User: One loop tyrosine stands out on this thioesterase from an unclassified Helicobacter, because both chains of the starting antibody lean on it. I'd like to take the substitutions one at a time. Here are the sequences.
Target: MEEEQYNFDDINELKIYKKINKELCGEIAEIEPNKAIVKFTPSEKMIIDDSMIIHYGFVFSSASFCAMAAVNKPNSMIIYSEVKFLSPIELGNEVTFKANSLQSDLKKREVLVEGFLYNIKIFDAIFHIVVFEKSMFKIDFKSIT
Starting antibody Fv, VH then VL: VH: EVQLVESGGGLVQPKGSLKLSCAASGFKFRVFEMNWVRQAPGKGLEWVARIRSKSLDYVTYYADSVKDRFTISRDDSQSMLYLQMNNLKTEDTAMYYCVRDQFLYWGQGTSVTVSS VL: DIQMTQSPASLSASVGETVTITCRASGNIYRVLAWFQQKQGKSPQLLVYNAHRLLDGVPSRFSGSGSGTQYSLKINSLQPEDFGSYYCQHNYNNPVTFGGGTKLEIK

Modelled complex:
Amino acid sequence: MEEEQYNFDDINELKIYKKINKELCGEIAEIEPNKAIVKFTPSEKMIIDDSMIIHYGFVFSSASFCAMAAVNKPNSMIIYSEVKFLSPIELGNEVTFKANSLQSDLKKREVLVEGFLYNIKIFDAIFHIVVFEKSMFKIDFKSIT
Amino acid sequence: EVQLVESGGGLVQPKGSLKLSCAASGFKFRVFEMNWVRQAPGKGLEWVARIRSKSLDYVTYYADSVKDRFTISRDDSQSMLYLQMNNLKTEDTAMYYCVRDQFLYWGQGTSVTVSS
Amino acid sequence: DIQMTQSPASLSASVGETVTITCRASGNIYRVLAWFQQKQGKSPQLLVYNAHRLLDGVPSRFSGSGSGTQYSLKINSLQPEDFGSYYCQHNYNNPVTFGGGTKLEIK
């Protein structure tokens, strides 16, 4: 019988965003130190019109979730992103997001996120994520620029 | 490179059982949903079953023609997909293909013949 | 369940001709439709996804179109390597279903 596990020390489990909306932001398919994979499956409520194209905001929500999952630290926040939407996404297109954090021990993390559909890169971004030692609401944000 | 290699096909009598396997390599198998598709000799393609990834609780779906007789399963630690086929009928005779999520990658197939 | 009705079942045409294969869904599939080519003795190969998008590496003489319940695959200027069987498929919901296929024979 498999026991229910709370693996707070497991480096391969999501430790943040416990109430993320998986329908809107995608599903964690893999998580490792400094890496994450998210599967994003568009739904009909995300369609912009008869083109069947998915609103870019939903694409970004999944990519940003993937970036945060790759850092996987409490008291983290996205402070900057630069994003390229390389191809539109349509209904029925499952996108695989892959995130890779370039730093593992720094306060500021640069996280590369790529999105793939049929092995073609359709999304490319860099996220800057800051990891704080204490609650984000007690931080002087002027000091992190 | 993505590879899908089916095995376990063969000749079996009606009402018999057979278990097909698909060995996956070249990608992170546990991330992807998987499918079985079959093709009877000289006939068209028929989707058989689907199994979602662990993040989607391994939910399964079946074609009506195989419901309650076939069971799709996976072993993510071994990167293996399975199809347990029970109570086989002559109309189950086909080439069986292992197929990754969006149907871009297909195996070479394994042949199943159900005959007296 | 959504059924796919594909026509014609077989088609004979000469090199250089243009052919069109059609596929009708029994309900709206919102362009979540793919076209596959299968050569004799080989696994199917994806050509078109989302009704109109060519997979990378597929020759531009192929084109897909349609919406709602009506879809088509057009092959301009047929080449000898285009013979084989063609299948449409919806993946809008479960179960996934294929059309009955079209055998394309080159004269």
């Amino acid at each position: 019988m498999e026991e229910e596990q709370y693996n707070f020390d497991d480096i391969n489990e999501l430790k943040i965003y416990k109430k993320i909306n998986k329908e809107l932001c995608g599903e964690i398919a893999e998580i490792e130190p400094n890496k994450a994979i998210v599967k994003f499956t568009p739904s009909e409520k995300m369609i912009i019109d008869d083109s069947m194209i998915i609103h870019y905001g939903f694409v970004f929500s999944s990519a940003s979730f993937c970036a945060m999952a790759a850092v996987n630290k409490p008291n983290s926040m996205i402070i900057y992103s630069e994003v390229k939407f390389l191809s539109p996404i349509e209904l029925g297109n499952e996108v695989t997001f892959k995130a890779n954090s370039l730093q593992s021990d720094l306060k500021k993390r640069e996280v590369l996120v790529e999105g793939f559909l049929y092995n073609i890169k359709i999304f490319d971004a860099i996220f800057h994520i800051v990891v704080f030692e204490k609650s984000m609401f007690k931080i002087d944000f002027k000091s992190i620029t | 490179e993505v590879q899908l290699v089916e095995s376990g096909g063969g000749l079996v009598q009606p009402k018999g059982s057979l278990k097909l396997s698909c060995a996956a390599s070249g990608f992170k198998f546990r991330v992807f949903e998987m499918n079985w598709v079959r093709q009877a000799p000289g006939k068209g393609l028929e989707w058989v079953a689907r199994i979602r990834s662990k993040s989607l609780d391994y939910v399964t779906y079946y074609a009506d023609s195989v419901k309650d007789r076939f069971t799709i399963s996976r072993d993510d630690s071994q990167s293996m997909l399975y199809l347990q086929m029970n109570n086989l009928k002559t109309e189950d005779t086909a080439m069986y293909y292992c197929v990754r999520d969006q149907f871009l990658y297909w195996g070479q197939g394994t042949s199943v013949t159900v005959s007296s | 369940d959504i059924q796919m009705t594909q026509s014609p079942a077989s088609l004979s045409a000469s090199v250089g001709e243009t052919v069109t294969i059609t596929c009708r869904a029994s309900g709206n599939i919102y362009r979540v439709l793919a076209w596959f080519q299968q050569k004799q003795g080989k696994s199917p190969q994806l050509l078109v996804y989302n009704a109109h998008r060519l997979l990378d590496g597929v020759p531009s003489r192929f084109s897909g179109s349609g919406s709602g319940t009506q879809y088509s695959l057009k092959i301009n200027s047929l080449q000898p390597e285009d013979f084989g069987s063609y299948y449409c498929q919806h993946n809008y919901n479960n179960p996934v279903t294929f059309g009955g296929g079209t055998k394309l024979e080159i004269k």

Reply: That tyrosine is the target's Y118. Heavy-chain Q102 and L104 and light-chain L46, Y49 and L55 all pack against it. Around it lie acidic residues, chiefly E30, E90 and E94. Everything here, structures and rankings alike, is a structure model's prediction that no experiment has checked. Binder residues are numbered sequentially along each chain. A mutant replaces the baseline only if it is predicted to bind more strongly.

User: What does heavy-chain V31Q do, in CDR-H1?

Reply: It is expected to be a weaker binder. V31 packs on the target's A29, I37 and K39. Q31 keeps A29 and I37 and gains a hydrogen bond to E30, but loses the K39 packing. Probably a polar side chain suits this largely nonpolar contact less well.

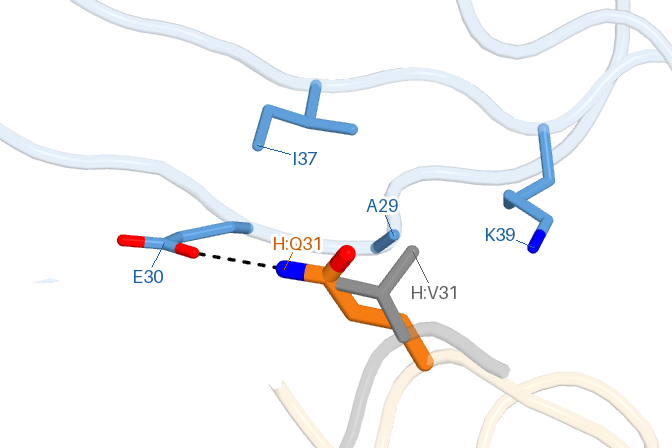
Heavy-chain V31Q, old side chain gray and new one orange, with target residues A29, E30, I37 and K39 in blue. Only one of the repeated predictions is pictured each time, with dashes for its possible hydrogen bonds; only those that persist from model to model count as bonds in the text.

User: And light-chain N50G, in CDR-L2?

Reply: Predicted affinity is far lower. N50 packs on the target's E90 and hydrogen-bonds to N93 and to the backbone of L91. Glycine has no side chain to do any of this, which likely matters. The model cannot place the mutant reliably, so its new contacts can't be read.

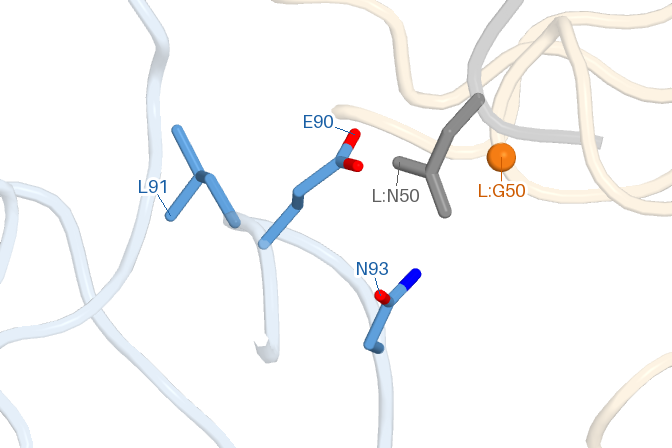
Light-chain N50G beside target residues E90, L91 and N93.

User: Next, a triple mutant: heavy-chain S55G in CDR-H2, with light-chain R31S in CDR-L1 and R53H in CDR-L2.

Reply: The modelled interaction gets weaker. R53 starts with a salt bridge to the target's E90 and hydrogen bonds to S87 and the backbone of P88; H53 keeps only a hydrogen bond to E90. S31 gives up most of R31's packing on M52, and neighboring H52 loses its hydrogen bond to E90. Position 55 touches the target only lightly either way. Losing charge next to E90 may contribute, but the three substitutions can't be separated.

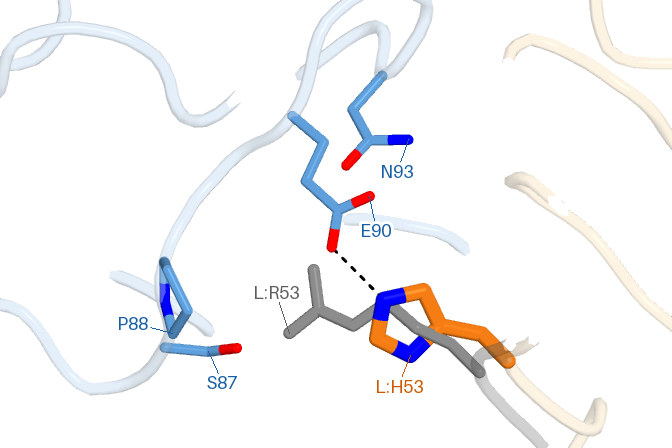
Light-chain R53H, from the triple mutant, with target residues S87, P88, E90 and N93.

User: What about light-chain Y49D, at a framework position?

Reply: This one is computed to be highly unfavorable. Y49 packs on the target's Y118, whereas aspartate is smaller, charged and not aromatic, so it is probably a poor partner for that ring. The mutant's pose is too uncertain to show what D49 does instead.

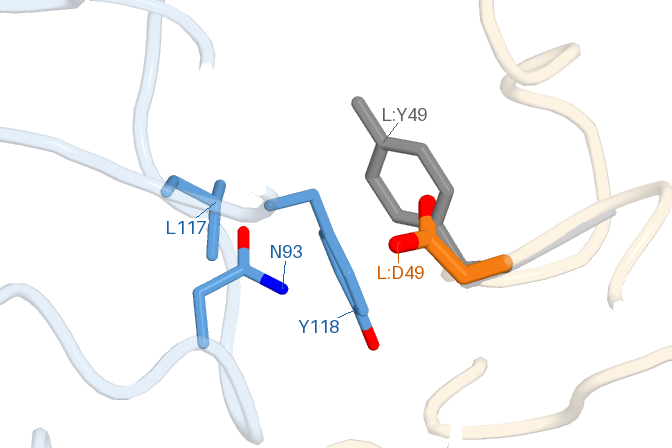
Light-chain Y49D, laid onto the earlier design's pose, near target residues N93, L117 and Y118.

User: Now three heavy-chain substitutions together: S55R and L56D in CDR-H2, and D101N in CDR-H3.

Reply: The mutant is expected to be a weaker binder. R55 now packs on the target's E27, but D56 loses the packing L56 had there. N101 swaps a salt bridge with K39 for a hydrogen bond to E94. A negative charge at 56, facing E27, is a plausible problem, though the blame can't be assigned among the three.

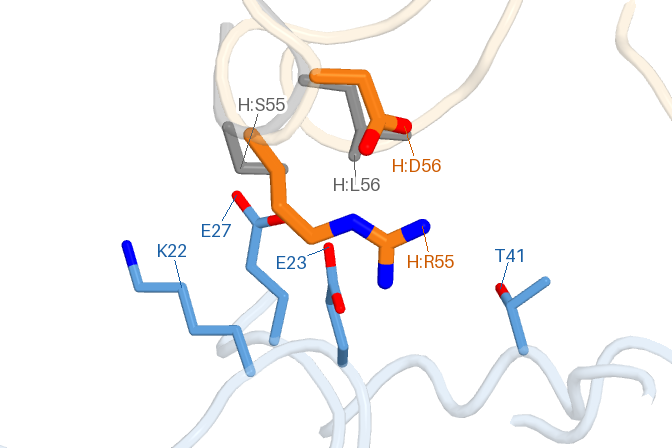
Heavy-chain S55R and L56D, with the old binder laid onto the new pose, near target residues K22, E23, E27 and T41.

User: Light-chain Y30L, in CDR-L1?

Reply: Predicted affinity is higher, and L30 joins the baseline. Y30 packs on the target's M52 and L91; L30 keeps both and adds packing on E44. A flexible aliphatic side chain seems to suit the nonpolar M52 and L91 at least as well as a ring does.

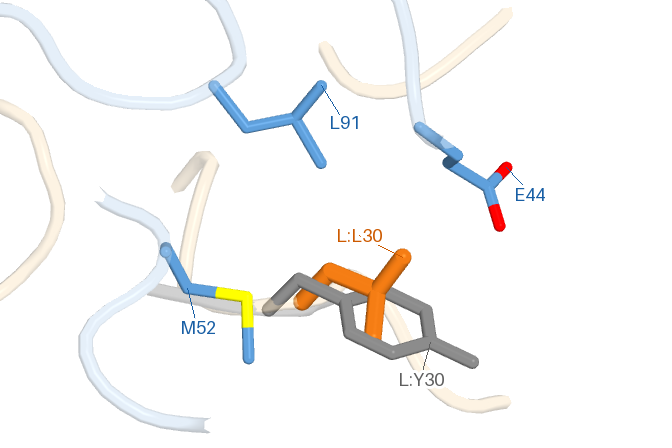
Light-chain Y30L with target residues E44, M52 and L91.

User: Then heavy-chain R30D, in CDR-H1?

Reply: The modelled interaction gets weaker, so R30 stays. In this baseline R30 makes only light contact with the target's E30, and D30 only grazes A29. Elsewhere, V31 loses its packing on I37 and light-chain H52 its packing on E90. Putting a negative charge close to E30 is the likely drawback.

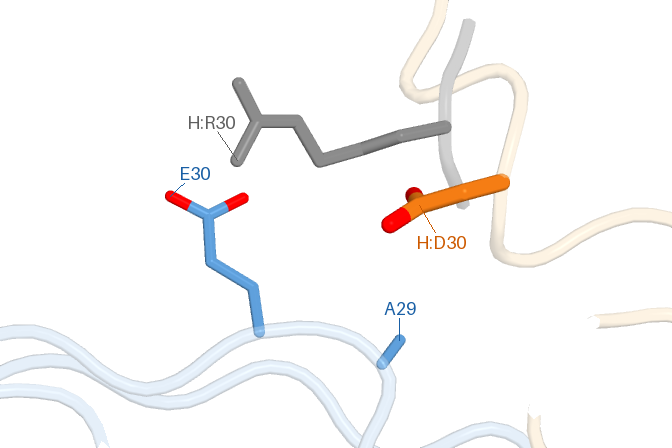
Heavy-chain R30D with target residues A29 and E30.

User: Back to CDR-L2, with light-chain N50S?

Reply: It is computed to be favorable, and S50 enters the baseline. Serine keeps the packing on the target's E90 and the hydrogen bond to N93, but gives up the one to the backbone of L91. The contact list therefore doesn't explain the gain. Serine's smaller size may help.

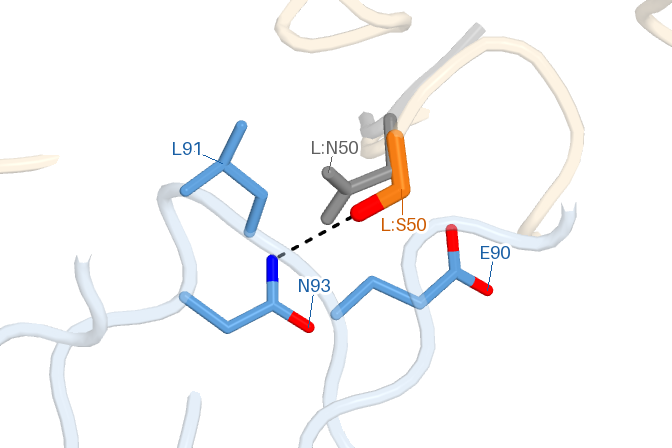
Light-chain N50S with target residues E90, L91 and N93.

User: Another triple: heavy-chain L56R in CDR-H2 and D101E in CDR-H3, plus light-chain N91Y in CDR-L3.

Reply: This mutant is expected to be a stronger binder, and all three substitutions are carried forward. R56 replaces packing on the target's E27 with salt bridges to E27 and E94. E101 keeps D101's salt bridge with K39, and also its closeness to the like-charged E94. Y91 packs on and hydrogen-bonds to N93, where N91 had no steady contact. Opposite charge at 56 is an attractive explanation, but the gain belongs to the set.

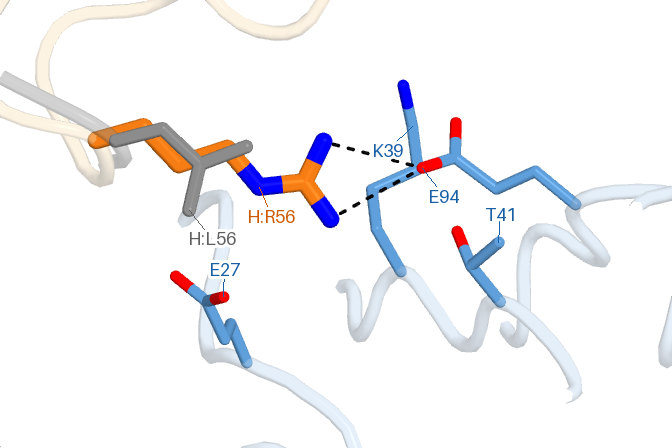
Heavy-chain L56R, from the triple mutant, with target residues E27, K39, T41 and E94.

User: With those in place, what does light-chain S50N do?

Reply: Predicted affinity is lower, so S50 stays. N50 regains the hydrogen bond to the backbone of the target's L91 and keeps its contacts with E90 and N93. Around it, though, Y49 loses packing on N93, R53 loses packing on E90, and Y91 trades its N93 hydrogen bond for packing on G92. Perhaps the larger side chain disturbs its neighbors.

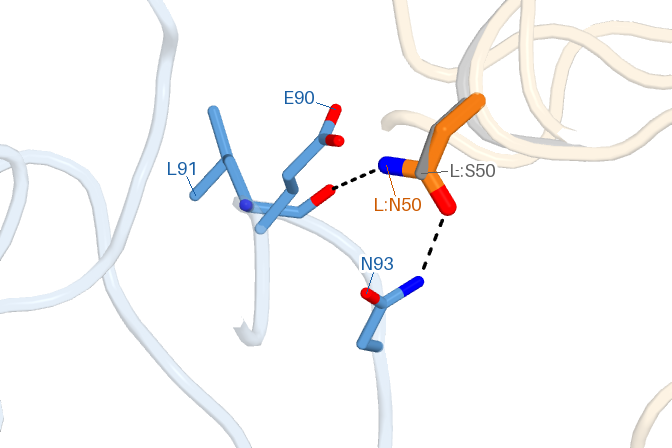
Light-chain S50N with target residues E90, L91 and N93.

User: How about heavy-chain S55L together with light-chain R53Q and D56N, both in CDR-L2?

Reply: The modelled interaction gets much weaker. L55 packs on the target's I28 and A29 but loses S55's hydrogen bond to the backbone of I28. Q53 keeps a hydrogen bond to E90 without the salt bridge or the S87 contact. N56 packs on I120 just as D56 does. Lost charge at 53 is a reasonable suspect, but no single substitution is isolated.

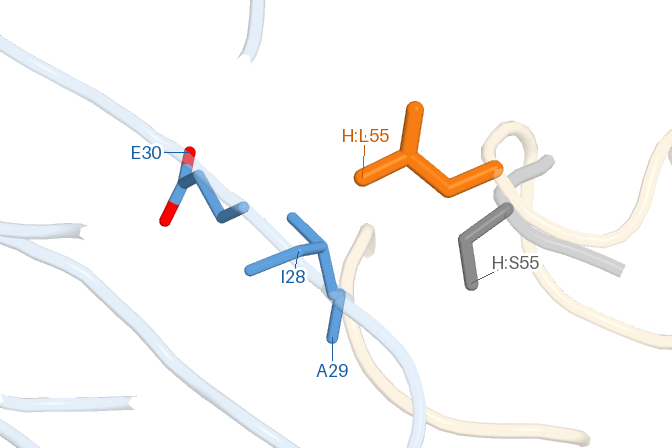
Heavy-chain S55L, from the triple mutant, with target residues I28, A29 and E30.

User: And heavy-chain K28R and V31A in CDR-H1, with S55T in CDR-H2?

Reply: As a set, they are computed to be unfavorable. R28 keeps K28's salt bridges with the target's E30 and E32, and T55 keeps the hydrogen bond to the backbone of I28 while adding packing on I28. R30 even gains a salt bridge with E32. The visible loss is at A31, which keeps its backbone hydrogen bond to K39 but no longer packs on A29. That smaller side chain may be the cost, though this mutant can't prove it.

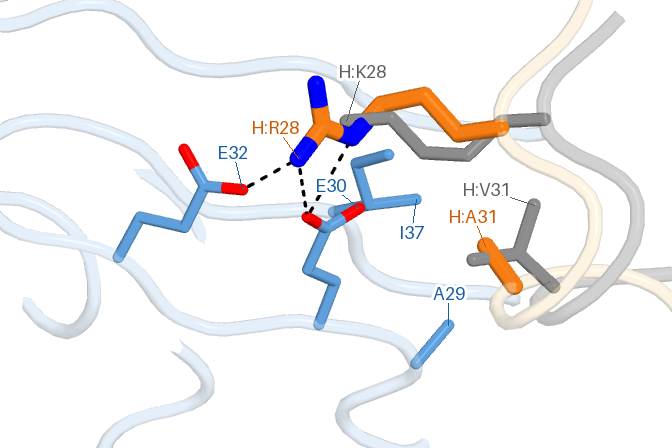
Heavy-chain K28R and V31A with target residues A29, E30, E32 and I37.

User: Light-chain R53K, on its own?

Reply: Predicted affinity is about the same, and the baseline keeps R53. K53 only brushes the target's E90, losing R53's salt bridge and its hydrogen bond to S87, so the contacts alone would suggest a cost. Retained positive charge near E90 may make up for it.

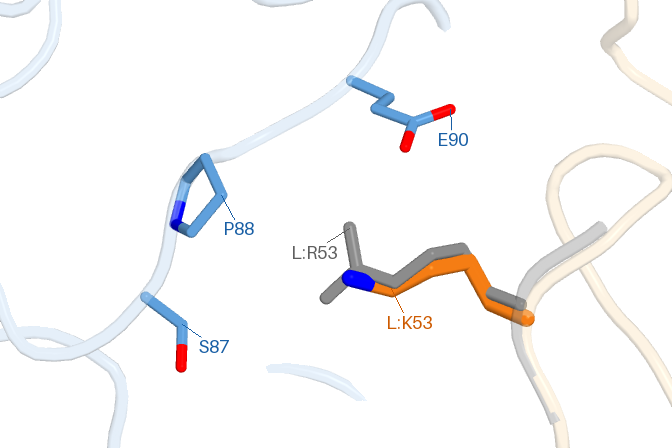
Light-chain R53K with target residues S87, P88 and E90.

User: Light-chain R53Y, then?

Reply: It is expected to be a much weaker binder. Y53 still packs on and hydrogen-bonds to the target's E90, but the salt bridge and the S87 hydrogen bond go, and Y92 loses its packing on E44. An aromatic ring apparently can't stand in for positive charge here.

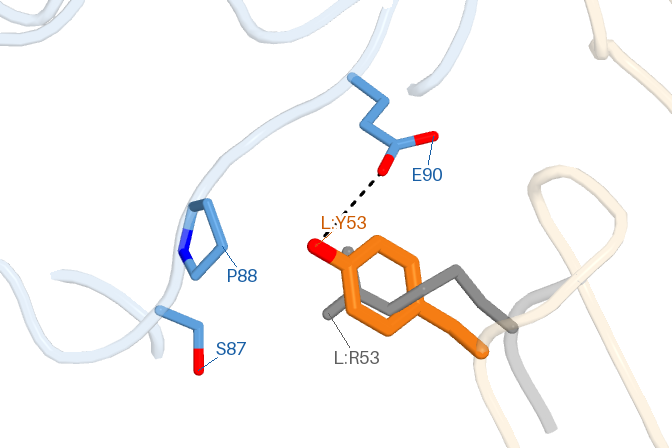
Light-chain R53Y with target residues S87, P88 and E90.

User: Light-chain S50H?

Reply: Predicted affinity drops sharply. H50 actually touches more, packing on the target's E90, L91 and N93 and hydrogen-bonding to the backbone of L91, though it loses the hydrogen bond to N93. Those added contacts don't account for the result; the ring may simply be too bulky for this spot.

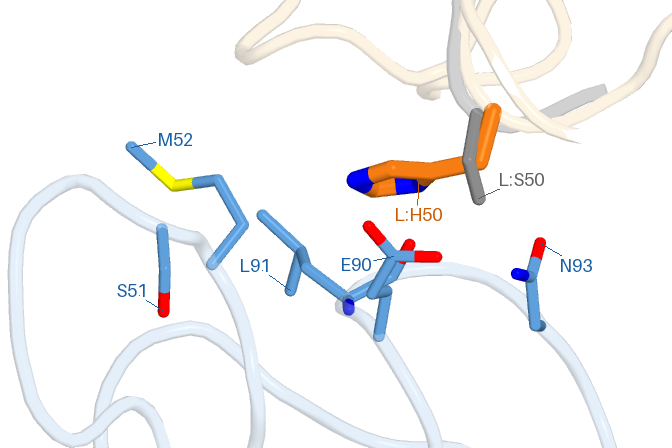
Light-chain S50H with target residues S51, M52, E90, L91 and N93.

User: Light-chain R53S?

Reply: The modelled interaction gets weaker. S53 is short and uncharged and hardly reaches the target's E90. S50 picks up a hydrogen bond to E90, but H52 loses its packing there and Y49 its packing on N93. The missing charge again looks like the simplest reason.

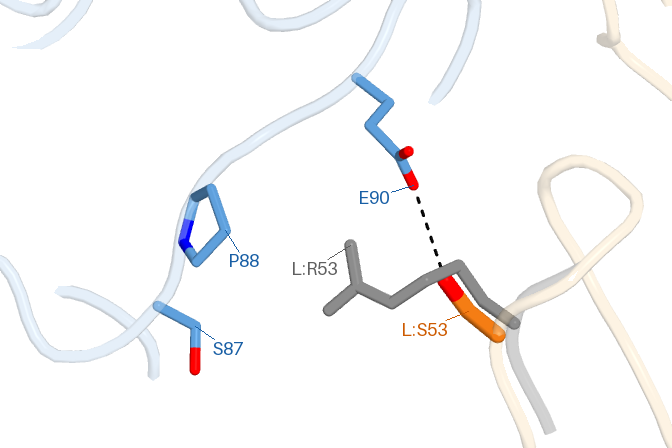
Light-chain R53S with target residues S87, P88 and E90.

User: And heavy-chain Q102F, in CDR-H3, beside that tyrosine?

Reply: The mutant is expected to be a weaker binder. F102 packs on the target's E94 and Y118 but can't make Q102's hydrogen bond to the backbone of E94. Y105 also loses its hydrogen bond to N119. Extra aromatic surface doesn't seem to repay the lost polar contacts.

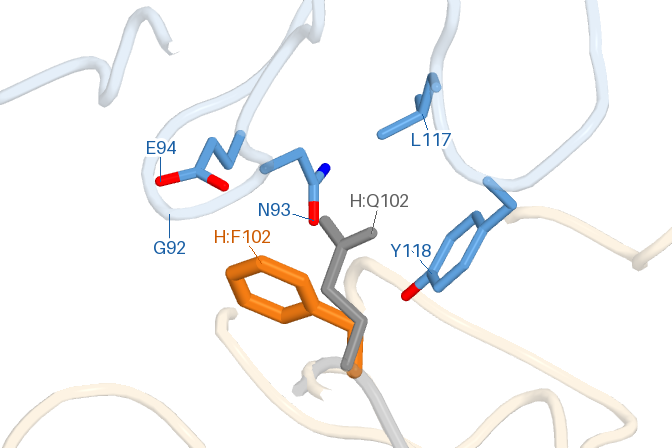
Heavy-chain Q102F with target residues G92, N93, E94, L117 and Y118.

User: So which design comes out on top?

Reply: The baseline carrying light-chain Y30L, N50S and N91Y with heavy-chain L56R and D101E. It is predicted to bind far more strongly than the start, with a confidently modelled interface, though real binding remains unknown.
Final antibody Fv, VH then VL: VH: EVQLVESGGGLVQPKGSLKLSCAASGFKFRVFEMNWVRQAPGKGLEWVARIRSKSRDYVTYYADSVKDRFTISRDDSQSMLYLQMNNLKTEDTAMYYCVREQFLYWGQGTSVTVSS VL: DIQMTQSPASLSASVGETVTITCRASGNILRVLAWFQQKQGKSPQLLVYSAHRLLDGVPSRFSGSGSGTQYSLKINSLQPEDFGSYYCQHYYNNPVTFGGGTKLEIK

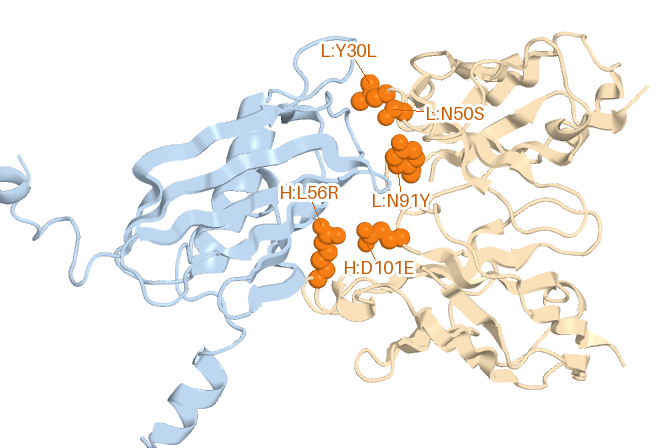
The whole final complex, target pale blue and binder pale orange, with side chains that differ from the start as orange spheres.

User: What does this target want from a binder?

Reply: The predictions favor positive charge against its acidic patches. Light-chain 53 should be arginine or lysine, facing E90; every uncharged replacement ranks lower, some only tested in combination. Heavy-chain 30 should not be acidic, and K28 bridges E30 and E32. Arginine at heavy-chain 56 looks promising against E27 and E94, but was only tried within a set.

Light-chain 50 favors a small polar side chain: serine ranks above asparagine, while glycine and histidine fare much worse. Light-chain 30 favors leucine over tyrosine against M52 and L91. Heavy-chain 31 favors valine over glutamine; alanine is doubtful, having come with other changes.

Around Y118, keep light-chain Y49 rather than an acid, and keep Q102 for its hydrogen bond to E94's backbone. Heavy-chain 55 remains unsettled, since it never changed alone. Above all, don't just count contacts: S50H gains several and is still predicted to bind much more weakly.